# Fitting a minibinder to a bacterial DUF2262 protein

A surface that mixes oily side chains, charged groups and exposed backbone poses an awkward chemical problem. Covering the nonpolar parts is favorable, but every polar group that loses its water needs a new partner. The strands and loops of this site, on a bacterial DUF2262 domain-containing protein, present just such a mixture.

Target sequence: MINEIIYDELLKQYAWSYEGIQFCWDEKPTDANVDTAKLLATNYHKNIDSIVTFIHNEILDWYGDVTIDEVKTRIGMPIIEPERDAVTYCEQTFDDTHIFSFVFWDDEFKDLHYFAIDG

Starting minibinder, 67 residues: SELKKVIFFLARYLRKKVERGEELPDYFYLDYLDYRLFVEIKSDEVARVTVYLDGKVIRVFRVNLRR

The binder meets the target mainly through its first helix and fourth strand. Each variant below is made from the incumbent, the best design so far, and compared with it. All structures and changes in binding are computational predictions, and none has been checked by experiment.

## F8M/R15P

Together, F8M and R15P are predicted to stabilize the complex. In helix 1, methionine covers the same target patch as phenylalanine (L11, I79, E81, T88 and C90) but no longer reaches I99. Proline gives up a salt bridge to target D118, while binder K4 moves its hydrogen bonding from the backbone of target Q92 and D95 to that of C90.

These contacts do not readily explain the gain, especially as proline usually strains a helix. The variant becomes the incumbent.

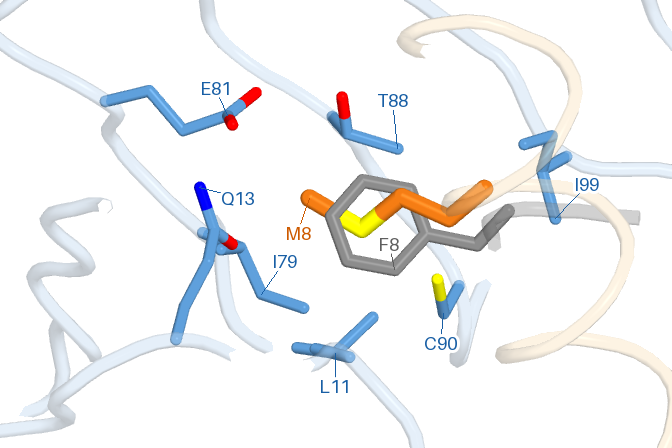
F8M, with the old side chain in gray, the new one in orange, and target residues including L11, I79 and C90 in blue. These views use one predicted model apiece and draw its polar contacts as dashes; the text counts only contacts that most of the models share.

## K5F

The predicted effect of K5F is strongly negative. In the incumbent, this helix 1 lysine forms a salt bridge with target D8 and lies against L10 and L11. Phenylalanine could suit the leucines, but its ring has no polar group to offer, which may be why the binder can no longer be placed reliably.

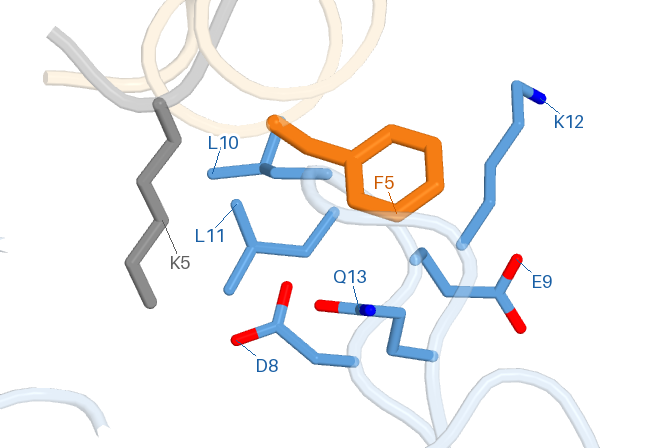
K5F laid onto the incumbent's pose, near target D8, L10 and L11.

## R12K

R12K is predicted to destabilize the complex severely. From helix 1, R12 hydrogen-bonds to target Q13 and the backbone of L11, and rests against R84. With lysine, no dependable binding mode emerges. Since the charge is unchanged, the likely requirement is arginine's longer reach and its flat guanidinium group, which donates hydrogen bonds in several directions.

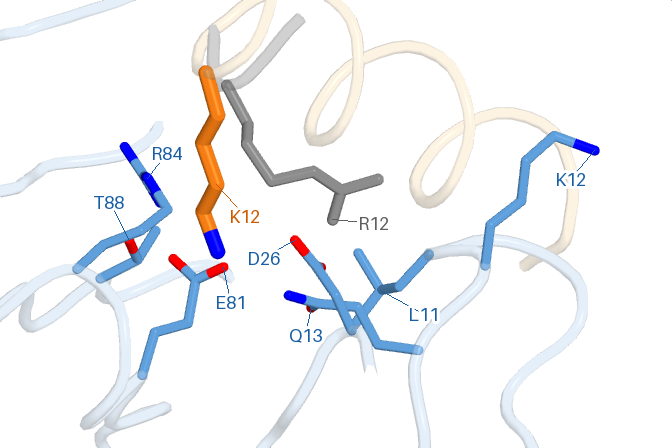
R12K superimposed on the incumbent's pose, with target L11, Q13 and R84.

## K4Y/K5N/R12T

Combining K4Y, K5N and R12T has a large negative predicted effect, and the bound arrangement becomes uncertain. Helix 1 loses the side chains that bond to the target's C90 backbone, to D8, and to Q13 and the L11 backbone, respectively. Stripping so much polar bonding from one face plausibly explains the result, though the blame cannot be divided.

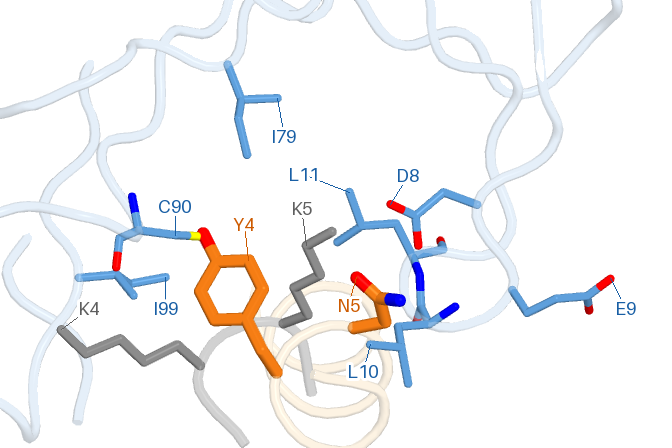
K4Y and K5N laid onto the incumbent's pose, beside target D8, L10, C90 and I99.

## R12F/F61Y

R12F with F61Y is predicted to destabilize the complex greatly, leaving no trustworthy model of binding. Phenylalanine cannot reproduce the hydrogen bonds from binder R12 to target L11 and Q13. In strand 4, F61Y adds a hydroxyl to a ring that sits against target G119. The R12K result makes position 12 the likelier cause, but F61Y is not tested alone.

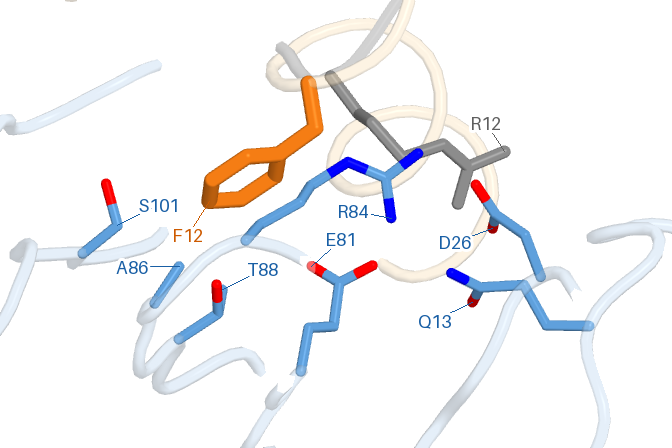
R12F among target Q13, E81, R84 and T88.

## R12D

For R12D, the predicted effect is sharply negative, and the binder's position is unresolved. An acid might seem a natural neighbor for target R84, but the target's E81 and D26 are also nearby. Aspartate is short and cannot donate arginine's hydrogen bonds, so it probably loses useful interactions while adding repulsion.

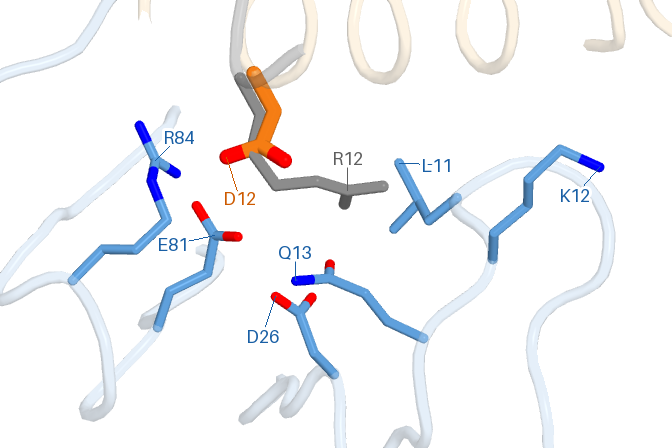
R12D overlaid on the incumbent's pose, with target Q13, D26, E81 and R84.

## E2I/I7Y

The pair E2I/I7Y is predicted to destabilize the complex substantially. In the incumbent's first helix, E2 touches target L10, and I7 fits against target I99 and D118. The variant has no reliable docking geometry. Tyrosine may be too bulky for the space isoleucine occupies, although the mutation at position 2 could also contribute.

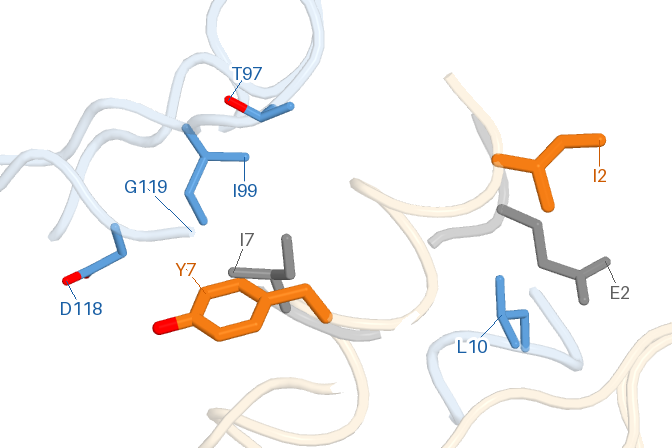
I7Y and E2I with target L10, I99, D118 and G119.

## K5R/N64R

K5R/N64R has a negative predicted effect. Binder R5 keeps its charge yet loses the salt bridge to target D8 and only grazes L11. In strand 4, R64 lies against target A116 and retains its backbone hydrogen bond to D118, but asparagine's side-chain bonds to D118 and the I117 backbone disappear. Binder R67 also loses a salt bridge to D118. New backbone partners for binder K4 apparently do not compensate.

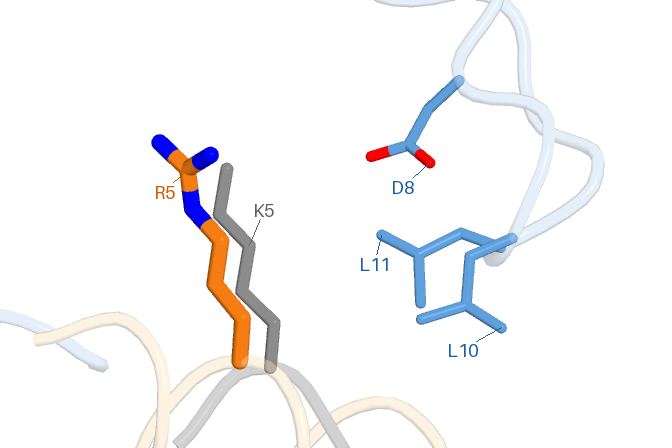
K5R beside target D8, L10 and L11.

## M8K

M8K is predicted to destabilize the complex, and the model cannot settle on a placement. Methionine covers the largely nonpolar patch around target L11, I79 and C90. Lysine is similarly long and flexible, but burying its charged tip is probably costly, even with target E81 nearby.

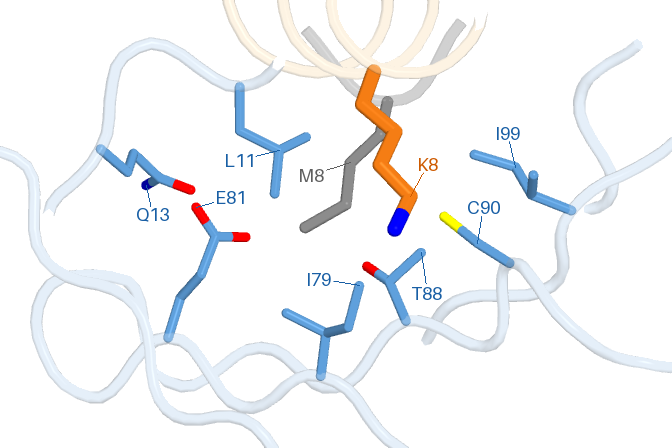
M8K laid onto the incumbent's pose, among target L11, I79, E81 and C90.

## I7W/R67H

The prediction for I7W/R67H is strongly negative, with no convincing bound structure. Tryptophan puts a large ring where binder I7 meets target I99 and D118, and histidine at the binder's C terminus is unlikely to preserve R67's salt bridge to D118. As with I7Y, crowding is plausible, but a second mutation clouds the reading.

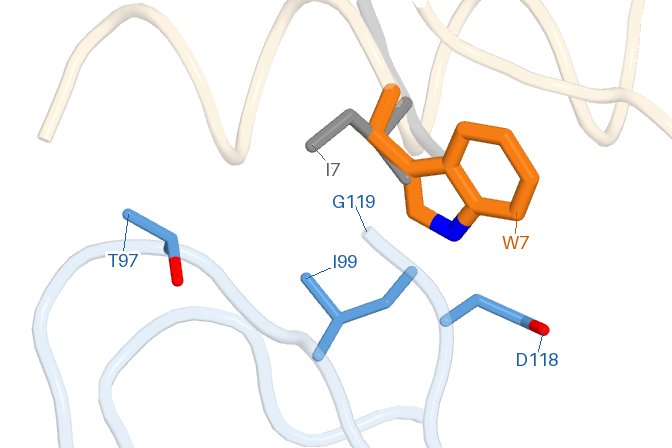
I7W next to target T97, I99, D118 and G119.

## N64R

On its own, N64R is predicted to destabilize the complex. The variant's contacts are too uncertain to read, but the incumbent shows what is at stake: the short amide of binder N64 hydrogen-bonds to target D118 and the I117 backbone. Arginine is probably too long for this close approach between strands.

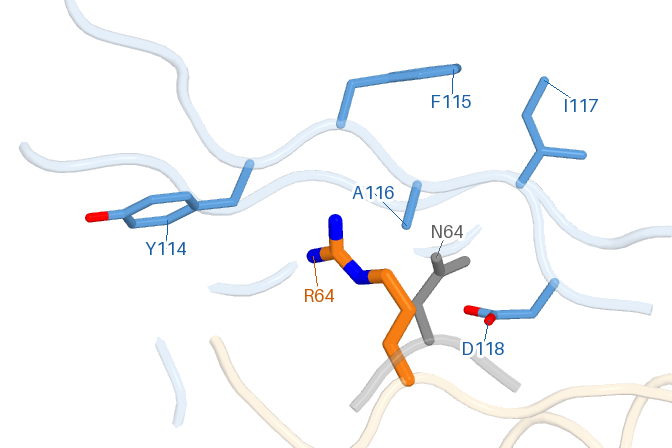
N64R alongside target A116, I117 and D118.

## R12E/Y32V

R12E/Y32V produces a large negative predicted effect and leaves the binding orientation in doubt. Glutamate reverses the charge at binder position 12 and removes its hydrogen-bond donors. In strand 1, Y32 bonds to the backbone of target L10 and leans on L10 and K12, a role for which valine lacks both reach and a hydroxyl. Either loss could matter.

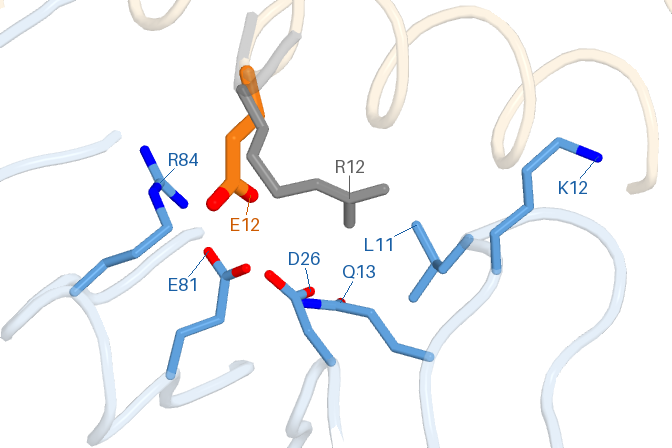
R12E superimposed on the incumbent's pose, near target Q13, D26, E81 and R84.

## R66F

R66F is predicted to stabilize the complex. Arginine in the binder's C-terminal loop has no lasting target contact, whereas phenylalanine settles against target Y114. Pairing these aromatic side chains probably buries extra nonpolar surface at the edge of the interface. Binder R12 also gains a salt bridge to target D26. The new incumbent carries F8M, R15P and R66F.

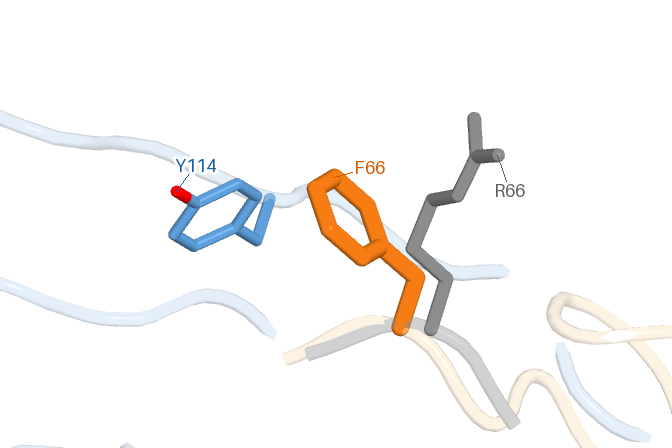
R66F with target Y114.

## K5Y/M8F/P15R

The predicted effect of K5Y/M8F/P15R is strongly positive. Binder Y5 gives up lysine's salt bridge to target D8, instead lying against L11, C90 and E91 and hydrogen-bonding to E91. Binder F8 covers the same patch as methionine. Binder R15 bonds to target S101 and forms a salt bridge with D118, and removing proline probably helps the helix too.

Tyrosine's hydroxyl may explain the contrast with K5F, but the restored starting residues at 8 and 15 could equally drive the gain. All three mutations pass into the incumbent.

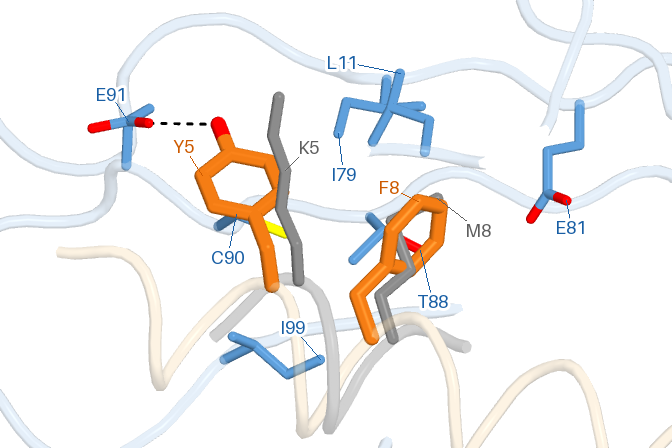
M8F and K5Y with target L11, I79, C90 and E91.

## K4R

K4R is predicted to be roughly neutral. Binder K4 already hydrogen-bonds to the backbone of target Q92 and D95. Arginine keeps those bonds, adds others to the C90 and H98 backbone, and touches more of the target loop. The cost of ordering and desolvating it may offset the extra contacts. The incumbent keeps lysine.

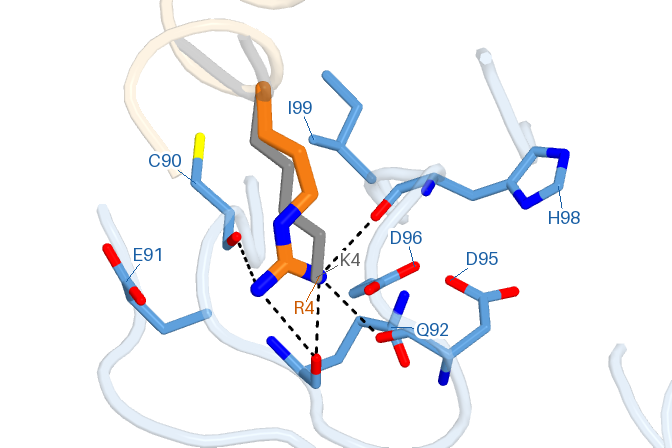
K4R beside target C90, Q92, D95 and H98.

## F8T

F8T is predicted to destabilize the complex markedly. Threonine retains contact with target L11 but no longer reaches I79, E81, T88 or C90. Binder R12 also shifts, trading its bond to the L11 backbone for one to target T88. A small polar side chain seems to leave the patch underfilled and disturb its neighbors.

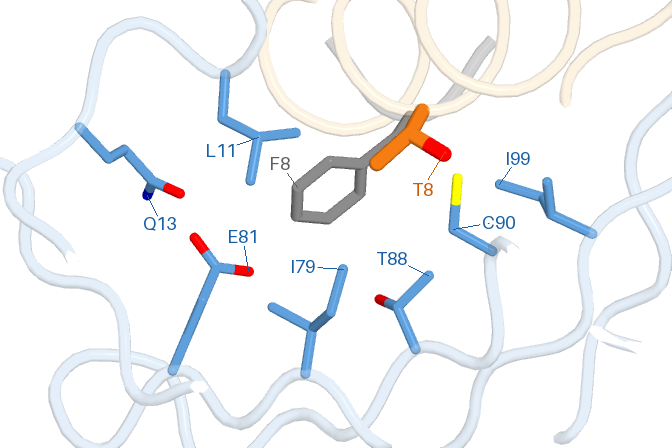
F8T among target L11, I79, E81, T88 and C90.

## L3R

L3R has a positive predicted effect. Neither side chain at this helix 1 position makes a persistent target contact, so there is no direct explanation. Elsewhere, binder E19 gains a salt bridge to target R84, and binder Y5 and I7 reach target L10 and G119, while some other packing is lost. A subtle repositioning may be responsible. L3R joins the incumbent.

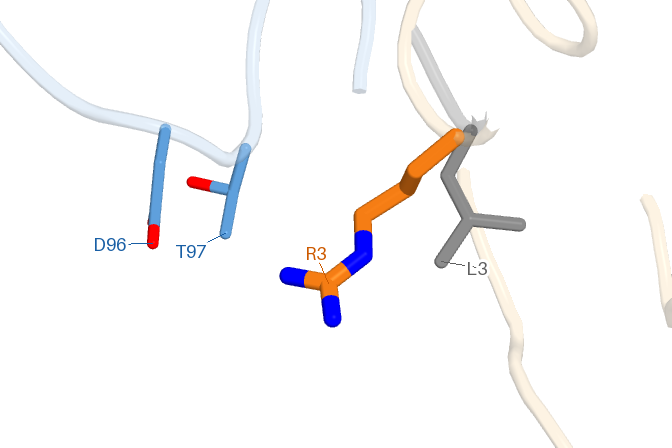
L3R with target D96 and T97.

## F8E/F9L/Y32R

F8E/F9L/Y32R is predicted to destabilize the complex heavily, and no credible bound arrangement remains. Glutamate brings a negative charge to the oily patch beside target E81. Binder F9 only brushes target K12, while replacing Y32 removes the ring against target L10 and puts a positive charge near K12. Position 8 is a reasonable suspect given M8K and F8T, but the mutations are not separated.

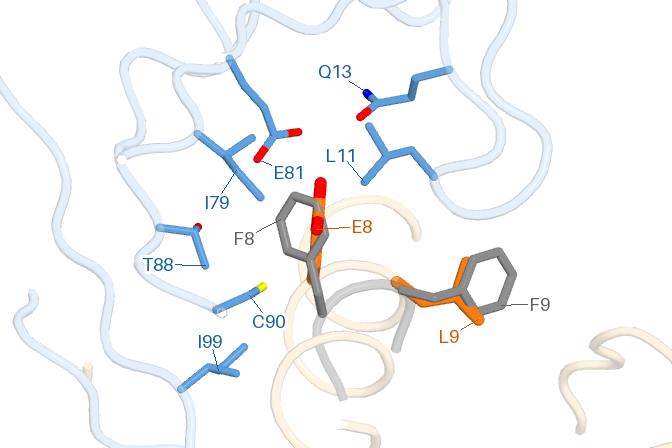
F8E and F9L laid onto the incumbent's pose, with target L11, I79, E81 and C90.

## L3R/K5Y/R66F: what the target wants

The best design overall differs from the start by L3R, K5Y and R66F. It is predicted to form a far more stable complex, and its interface is modelled with confidence.

Final sequence: SERKYVIFFLARYLRKKVERGEELPDYFYLDYLDYRLFVEIKSDEVARVTVYLDGKVIRVFRVNLFR

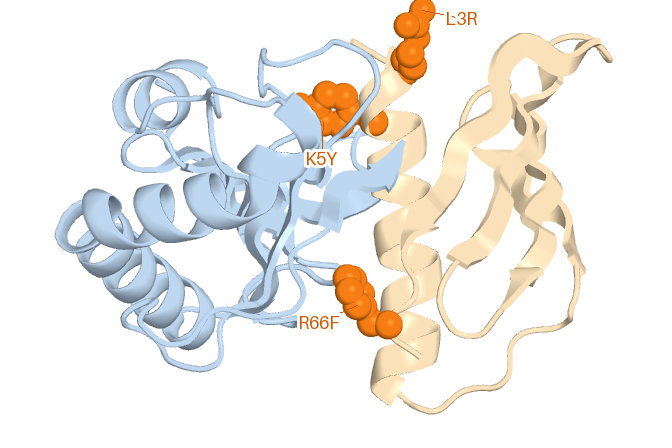
The final complex, with the target in pale blue, the binder in pale orange, and side chains that differ from the start as orange spheres.

The predictions favor a helix with a large nonpolar residue, phenylalanine or methionine, at position 8 over target L11, I79 and C90. They favor arginine specifically at 12, bonding to target Q13 and the L11 backbone. Around these, the best design uses Y5 to reach target E91, a compact I7 against target I99, and R15 to engage target S101 and D118. Position 4 accepts lysine or arginine, and arginine at 3 appears to help indirectly.

Beyond the helix, the favored design keeps Y32 against target L10 and runs strand 4 along the target's end, with the binder's R62 backbone bonded to G119 and the short amide of N64 to I117 and D118. An aromatic ring at binder position 66 extends the interface to target Y114.

The predictions argue against charged or small polar residues at 8, replacing arginine at 12 even with lysine, and arginine at 64. Phenylalanine at 5 is disfavored in the one setting tested, and large aromatics at 7 look risky, although they appear only alongside other mutations.